# Interface replacements in a minibinder against a Pseudonocardia STAS domain

## The starting design

The starting design is a 63-residue minibinder that lays its second and third helices, and the loop between them, against a STAS domain-containing protein from Pseudonocardia. All structures and outcomes described here are computed predictions, plausible but untested by experiment.

Target sequence: MDDRDAKVVALPSLREYPGGTPLELRAVRPVPWLALLLMAGEIDLTNCFEMGSWVESHAADRVVVDLTCVELLAACGARRLAEAQETFRRRGSEMRVVVSGDPLQEQLLRVVGSFDLHGSVASACRER

Starting binder sequence: SYKEEIPELIEELREMANNAKDPKKKRLYEDYLEVYEEIAEFPEVTDKEKVEVMRKIIEILAN

Predicted structure:
Amino acid sequence: MDDRDAKVVALPSLREYPGGTPLELRAVRPVPWLALLLMAGEIDLTNCFEMGSWVESHAADRVVVDLTCVELLAACGARRLAEAQETFRRRGSEMRVVVSGDPLQEQLLRVVGSFDLHGSVASACRER
Amino acid sequence: SYKEEIPELIEELREMANNAKDPKKKRLYEDYLEVYEEIAEFPEVTDKEKVEVMRKIIEILAN
């Protein structure tokens, strides 16, 4: 799928309230075995399934989900990421998550799943 | 040449990081600068492929 390896410009929120920040999803593949998935904006009930499906659409030995620029992560988004991680595990792939530094985001991720959490993209790309 | 472009792209990202006023963007640019340095050392990737990926990253980060 051409769209999976190309820059995804934006998946706008389905909510029509003017105060919401649209969710932007972008993918880069520095090497064939590594996918970097960059997210910016807000993840909530209006977009969490679309976000999860998009994440799962990327095939690589390692998938790094970068939440650095995610301003809001609702519990539904964290659950969709946990489901994506299980899907990758079944495919023989691994998923790593880069946290934004927001302690609430990190606490939510720890409550929802057993994510491999990293403080930087470089750490998540490094072999151990 | 592609081999000569790699250090130019690294310097471009470094300048973006140095000039960034938003702390989140500055952190993001610095993170990807480290990734660039690792990509440059991957032997399984051609210099052309390295340049193409590095340009893609800069385009994404600049938007």
């Amino acid at each position: 799928m051409d769209d999976r390896d190309a820059k995804v410009v934006a998946l706008p929120s389905l909510r029509e309230y003017p105060g919401g920040t649209p969710l932007e999803l972008r993918a880069v593949r520095p090497v064939p075995w590594l996918a970097l998935l960059l997210m910016a904006g807000e993840i909530d009930l209006t977009n969490c399934f679309e976000m999860g499906s998009w994440v799962e659409s990327h095939a690589a030995d390692r998938v790094v989900v970068d939440l650095t620029c995610v301003e809001l992560l609702a519990a539904c988004g964290a659950r969709r990421l946990a489901e994506a991680q299980e899907t990758f595990r079944r495919r023989g792939s691994e998923m790593r998550v880069v946290v934004s530094g927001d302690p609430l985001q990190e606490q939510l991720l720890r409550v929802v799943g057993s994510f491999d959490l990293h403080g930087s993209v470089a750490s998540a790309c490094r072999e151990r | 040449s592609y081999k000569e472009e790699i250090p130019e792209l690294i310097e471009e990202l470094r300048e973006m990081a140095n000039n960034a006023k938003d702390p989140k963007k500055k952190r993001l640019y610095e993170d990807y600068l480290e990734v660039y340095e690792e990509i440059a050392e991957f032997p399984e990737v051609t210099d052309k492929e390295k340049v193409e990926v590095m340009r893609k990253i800069i385009e994404i980060l600049a938007n």

On binder helix 2, R27 hydrogen-bonds to the backbone of target V99 and S100, L28 and Y32 rest on target T68 and L38, respectively, and the stretch from D31 to E38 runs along target S120, V121, A122 and R126. Binder I39 meets target P30, and the following loop reaches target V31 and W33. Helix 3 sets V53, I57 and I60 against target P30, V28 and R26.

Each step alters the best design so far, called the parent sequence, and is compared with it. Residues belong to the binder unless labelled as the target's.

## Helix 2 and its neighbours

Step 1 combines Y32F and E44D. Y32 lies against target L38 and V121, and E44 hydrogen-bonds to target W33. The variant ranks lower and is not kept. It has no reliably modelled binding position. Both replacements are conservative, but losing a hydroxyl or shortening an acidic side chain could each spoil a polar interaction, and their effects cannot be separated.

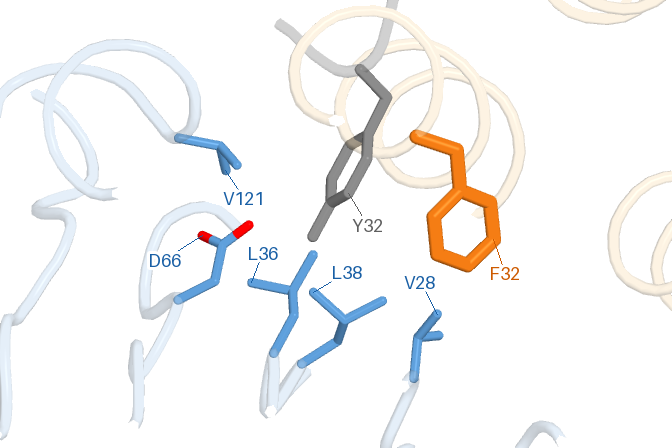
Y32F beside target V28, L36, L38, D66 and V121, with the old side chain in gray, the new one in orange and target residues in blue. Throughout, dashed lines are the polar contacts of just the one model drawn; some don't hold up in repeat predictions, and the text doesn't count them.

Step 2 introduces Y32N, E59D and L61V. Y32 sits on target L38 and V121, E59 has no consistent partner, and L61 only grazes target L38. These replacements are predicted to destabilize the complex, so the starting design remains the parent sequence. The variant's placement is uncertain. A small, polar asparagine probably covers the hydrophobic patch poorly, although the other replacements may contribute.

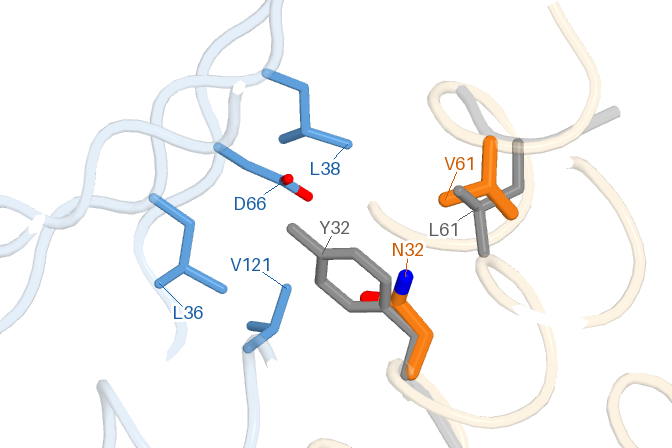
Y32N and L61V, overlaid on the parent's pose, near target L36, L38, D66 and V121.

Step 3 makes E34K, E38Y and K56E. E34 touches target A122, E38 forms a salt bridge with target R126, and K56 brushes target D5. The combination ranks higher and becomes the parent sequence. K34 stays on target A122, Y38 lies against target V31 and R126, and E56 touches target V28 while forming a salt bridge with target K7. In the loop, F42 gains target P32 and W33, V45 gains target P32, and E44 loses its hydrogen bond. Broader packing and the new charge pair may both help, but no single replacement can be credited.

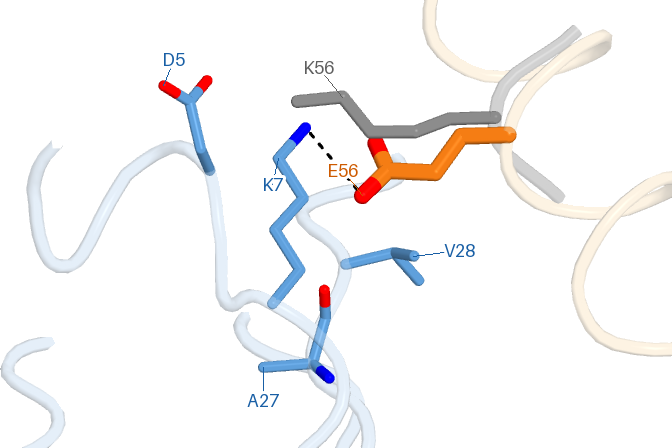
K56E with target D5, K7, A27 and V28.

Step 4 pairs Y36M with Y38I. Y36 has no persistent contact with the target, whereas Y38 touches target V31 and R126. The pair is predicted to stabilize the complex greatly, and both are carried forward. I38 settles on target A122, while M36 remains outside the interface. E44 recovers its hydrogen bond to target W33, and both E44 and V45 meet target V31. The loop's contacts with target P32 disappear, as does that of V53 with target R29. A compact hydrophobic residue at 38 may let the loop seat better, though M36 could also act through the binder's own fold.

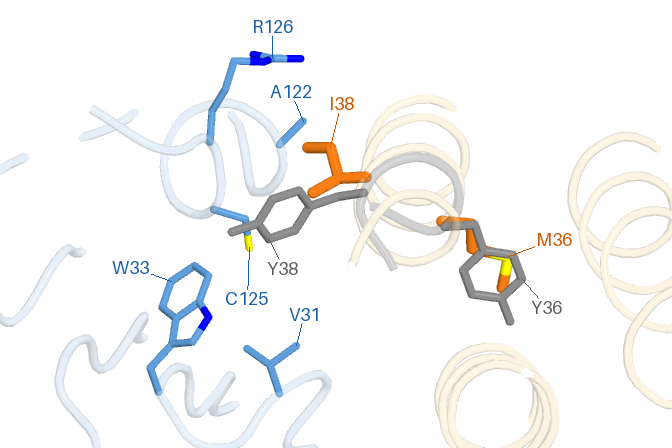
Y38I and Y36M with target V31, W33, A122, C125 and R126.

Step 5 brings together K34M, I38V and E56G. K34 and I38 both contact target A122, and E56 rests on target V28. This variant ranks far below the parent sequence, and no dependable arrangement of the complex emerges. Valine shortens the reach of position 38, and glycine removes a side chain while tending to weaken a helix. Either could matter, as could the charge lost at 34.

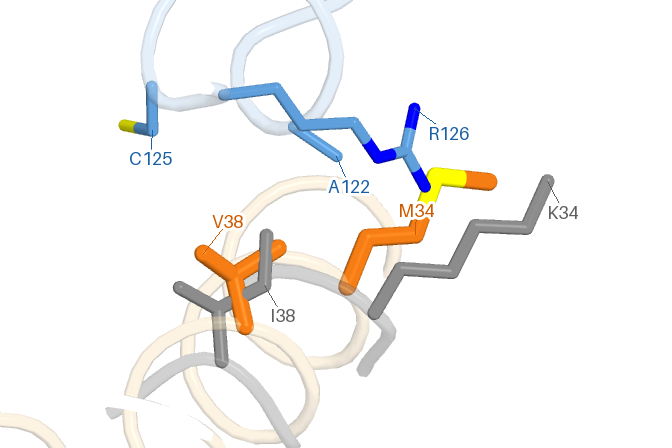
I38V and K34M with target A122, C125 and R126.

## The loop and its flanking helices

Step 6 tests D31V with E44W. D31 lies against target S120 and V121 and hydrogen-bonds to the backbone of target V121 and A122. E44 touches target V31 and bonds to target W33. A large destabilization is predicted, and the binder cannot be placed with confidence. The likely difficulty is that neither new side chain can accept the hydrogen bonds that a carboxylate does.

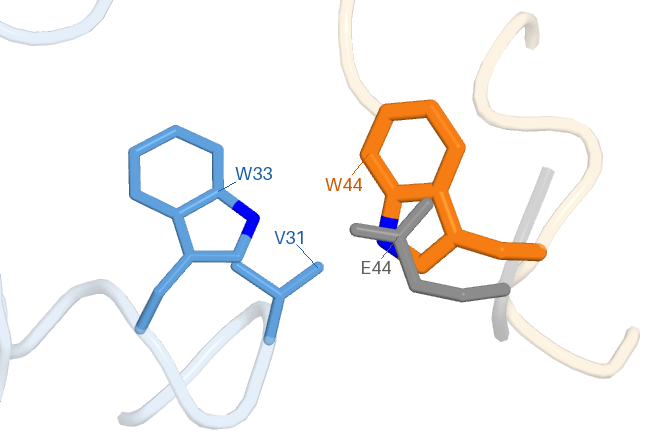
E44W, overlaid on the parent's pose, near target V31 and W33.

Step 7 combines E44S, E59K and I60E. E44 engages target V31 and W33, while target R26 forms a salt bridge with E59 and lies against I60. The result ranks much lower. The binder shifts, and none of the new residues holds a steady contact. Y32, I38 and V45 also separate from target L36, A122 and V31, respectively. Disturbing the loop and helix 3 together, with a positive charge now near target R26, plausibly accounts for the shift.

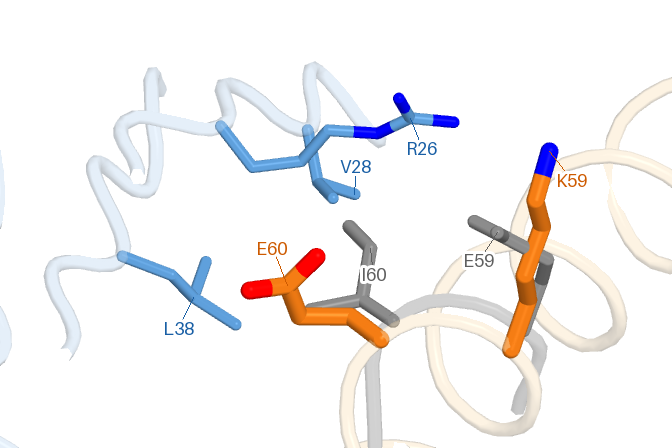
I60E and E59K with target R26, V28 and L38.

Step 8 makes the single replacement V45A, at a loop residue that rests on target V31. It is predicted to destabilize the complex strongly. A45 makes no lasting contact, E44 loses its packing with target V31, and the salt bridge from E59 to target R26 disappears. The bulk of valine appears to support more of the interface than its own contact suggests.

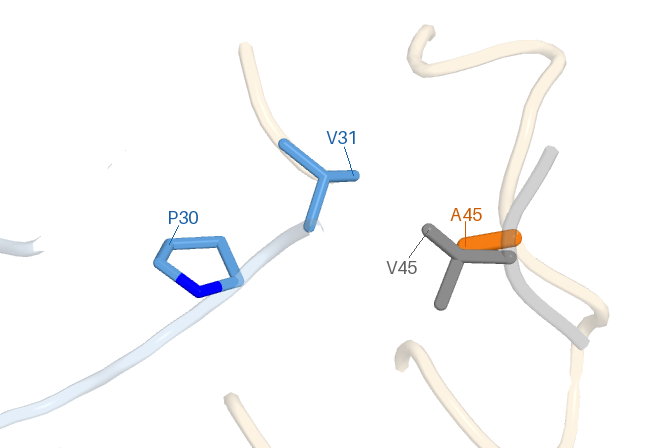
V45A with target P30 and V31.

Step 9 introduces F42M where the phenyl ring meets target V31 and W33. The methionine variant ranks lower. M42 keeps both partners, although Y32 loses touch with target L36. The local contacts do not explain the drop, but a flexible chain may fit this surface less well than a flat ring.

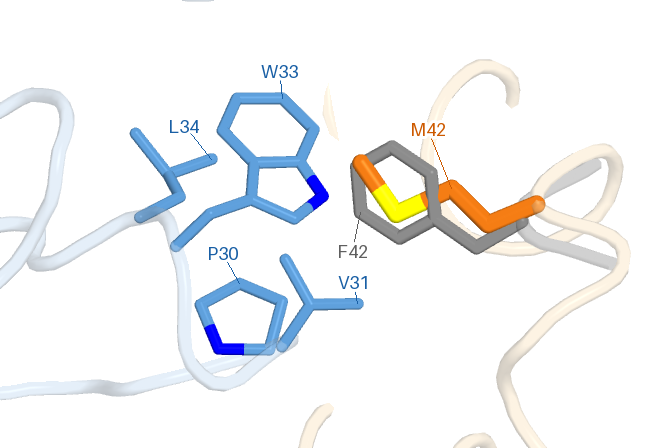
F42M with target P30, V31, W33 and L34.

Step 10 tries F42I, again replacing the ring that lies on target V31 and W33. The predicted destabilization is large. I42 reaches only target V31, E44 lets go of target V31 and W33, and V35 leaves target A122. A new hydrogen bond from R27 to the backbone of target G119 does not compensate. Taken with step 9, this suggests that hydrophobicity alone is insufficient at 42, where reach and aromatic shape also seem to count.

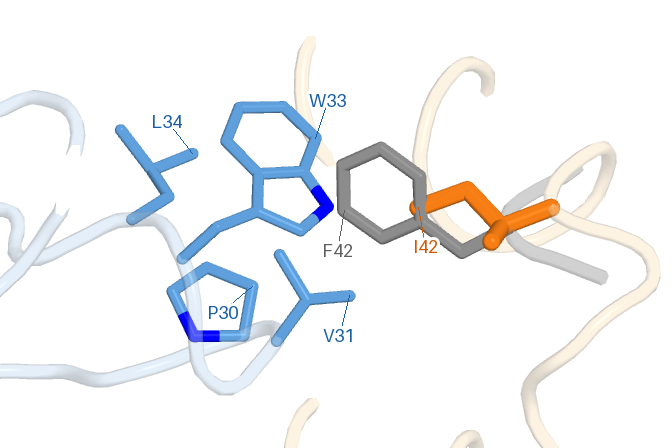
F42I with target P30, V31, W33 and L34.

Step 11 joins Y32F to I57S. In this parent sequence, Y32 covers target L36, L38 and V121 and hydrogen-bonds to target D66, while I57 sits on target V28. The variant falls far down the ranking and lacks a well-defined binding position. Phenylalanine cannot make the hydrogen bond, and serine offers little hydrophobic surface. Steps 1 and 2 also fit a preference for tyrosine, but none of these variants changes position 32 alone.

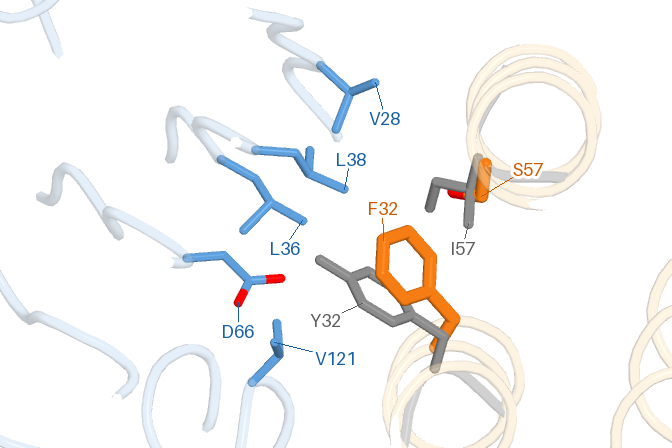
Y32F and I57S, overlaid on the parent's pose, with target V28, L36, L38, D66 and V121.

Step 12 applies E44A to the residue that touches target V31 and hydrogen-bonds to target W33. The complex is predicted to be much less stable. A44 has no regular partner, Y32 parts from target L36, and E59 loses its salt bridge to target R26. Glutamate probably anchors the loop through both its length and its carboxylate, consistent with the lower ranks of the variants carrying aspartate, tryptophan or serine here.

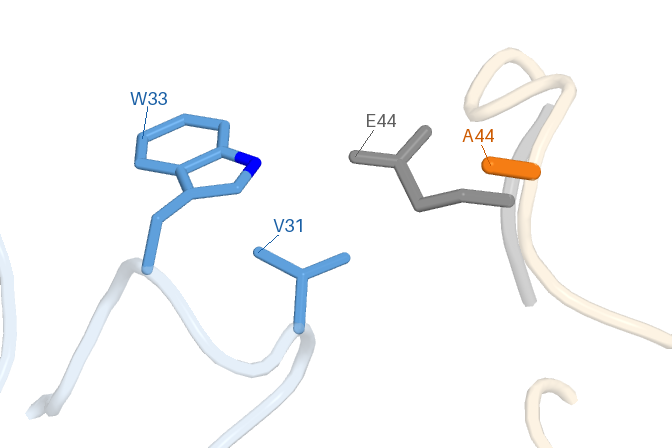
E44A with target V31 and W33.

Step 13 takes I60E on its own, replacing the isoleucine that lies along target R26. It ranks far lower than the parent sequence. Although glutamate might be expected to pair with arginine, the binder adopts a different pose, in which E60 merely skims target L11. The original contact likely depends on nonpolar packing against the arginine's carbon chain.

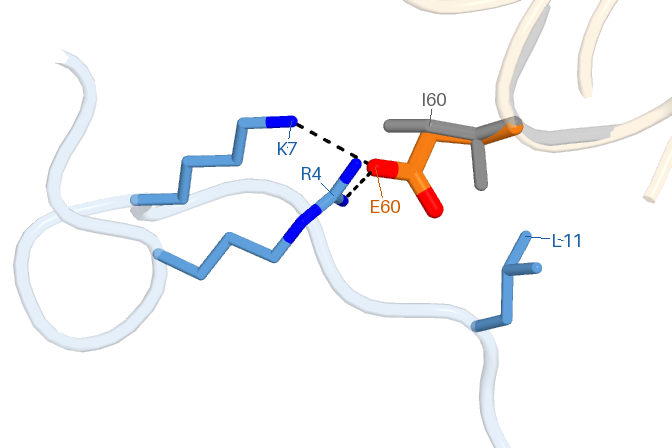
I60E near target R4, K7 and L11, with the parent binder overlaid on the variant's pose.

## The contact face of helix 2

Step 14 makes I38T, at a residue in contact with target A122. This is predicted to destabilize the complex substantially. T38 finds no stable contact and the binder shifts, separating F42 and E44 from target W33 and V45 from target V31. Threonine is branched like isoleucine, so its smaller size and polar hydroxyl are the probable causes.

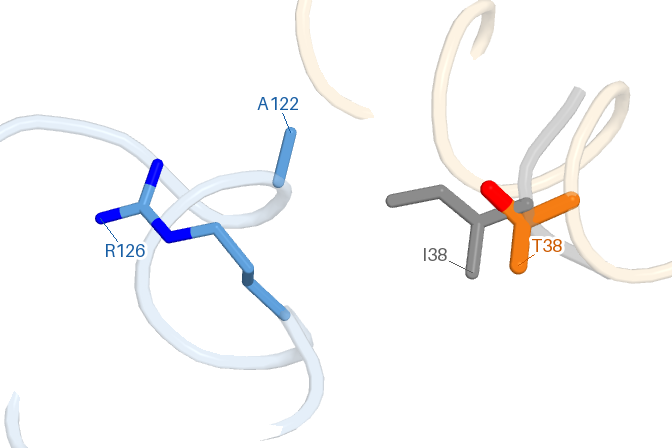
I38T with target A122 and R126.

Step 15 introduces L28Y where leucine rests on target T68. The variant ranks far higher and becomes the parent sequence. Y28 keeps that contact, extends over target D66 and C69, and hydrogen-bonds to target D66. Tyrosine seems to suit this partly polar patch because its ring covers more surface while presenting a hydroxyl to the carboxylate.

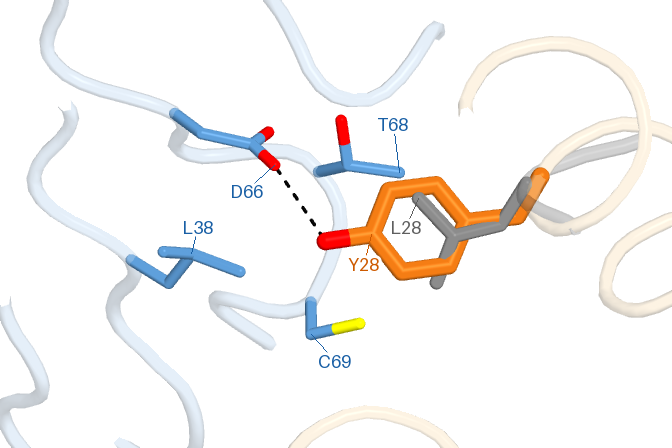
L28Y with target L38, D66, T68 and C69.

Step 16 tests D31T. The aspartate sits against target S120 and V121 and bonds to the backbone of target V121 and A122. A marked destabilization is predicted, with no trustworthy placement of the binder. Those backbone groups lie at the start of a target helix, where free amide hydrogens favor a negative charge. Neutral threonine is probably a poor substitute in this capping role.

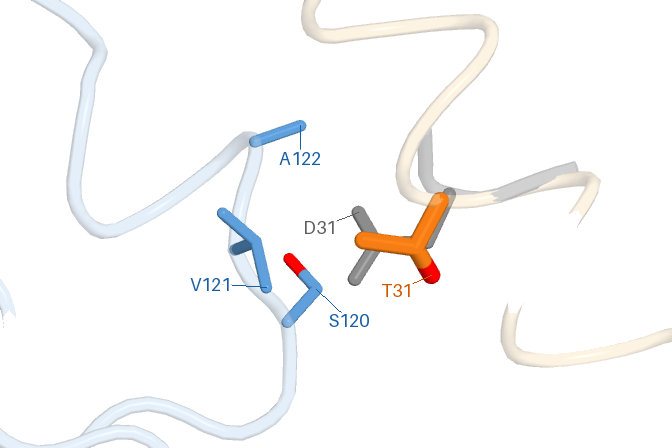
D31T, overlaid on the parent's pose, with target S120, V121 and A122.

Step 17 combines D31E, I57R and E59N. D31 caps the target helix at V121 and A122, I57 contacts target V28, and E59 pairs with target R26. The set ranks much lower, and its binding geometry is unresolved. Glutamate keeps the charge at 31 but may be too long. A charged residue at 57 or the loss of the charge at 59 could equally be responsible.

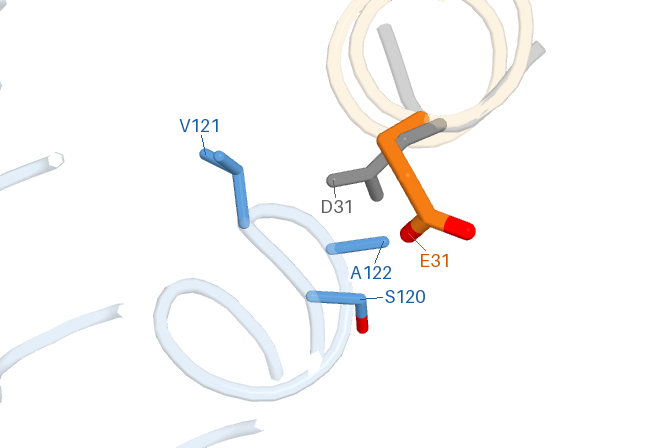
D31E, overlaid on the parent's pose, with target S120, V121 and A122.

Step 18 restores two starting residues through Y28L and K34E. Y28 bonds to target D66 and also covers target T68 and C69, while K34 touches target A122. The variant ranks lower and is not kept. L28 retains only target T68, whereas E34 stays on target A122 and adds a salt bridge to target R126. Given step 15, losing the tyrosine probably outweighs any benefit of that bridge, although K34E is not tested alone.

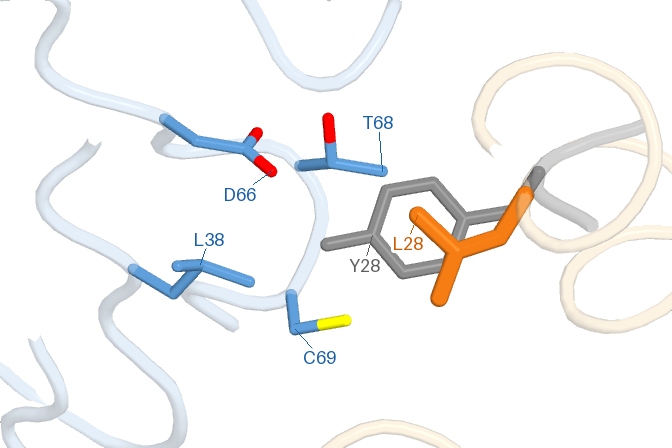
Y28L with target L38, D66, T68 and C69.

## The complete interface

The best design is the one from step 15. It carries L28Y, E34K, Y36M, E38I and K56E, ranks far above the starting design, and has a confidently predicted interface.

Final binder sequence: SYKEEIPELIEELREMANNAKDPKKKRYYEDYLKVMEIIAEFPEVTDKEKVEVMREIIEILAN

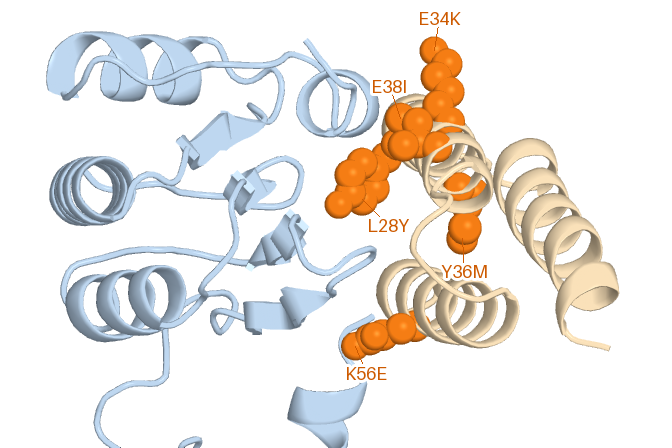
The whole final complex, with the target in pale blue, the binder in pale orange and side chains that differ from the start as orange spheres.

On helix 2, the predictions favor tyrosines at 28 and 32, both hydrogen-bonded to target D66, with Y32 also covering target L36, L38 and V121. The evidence is direct for 28 and rests on combined replacements for 32. They also favor aspartate at 31, to cap the target helix at V121 and A122, and isoleucine at 38, against target A122 and R126.

In the loop, the preferred set is an aromatic F42, a long acidic E44 and a hydrophobic V45, gathered around target P30, V31 and W33. On helix 3, the predictions favor a nonpolar I60 along target R26 and L38. Less directly, they support I57 on target V28 and an acidic E59 paired with target R26.

The changes to avoid, by the same predictions, are trimming the loop's contact residues, placing polar groups at 38 or 60, and exchanging the aspartate at 31. A nearby target charge does not by itself justify giving up a hydrophobic contact.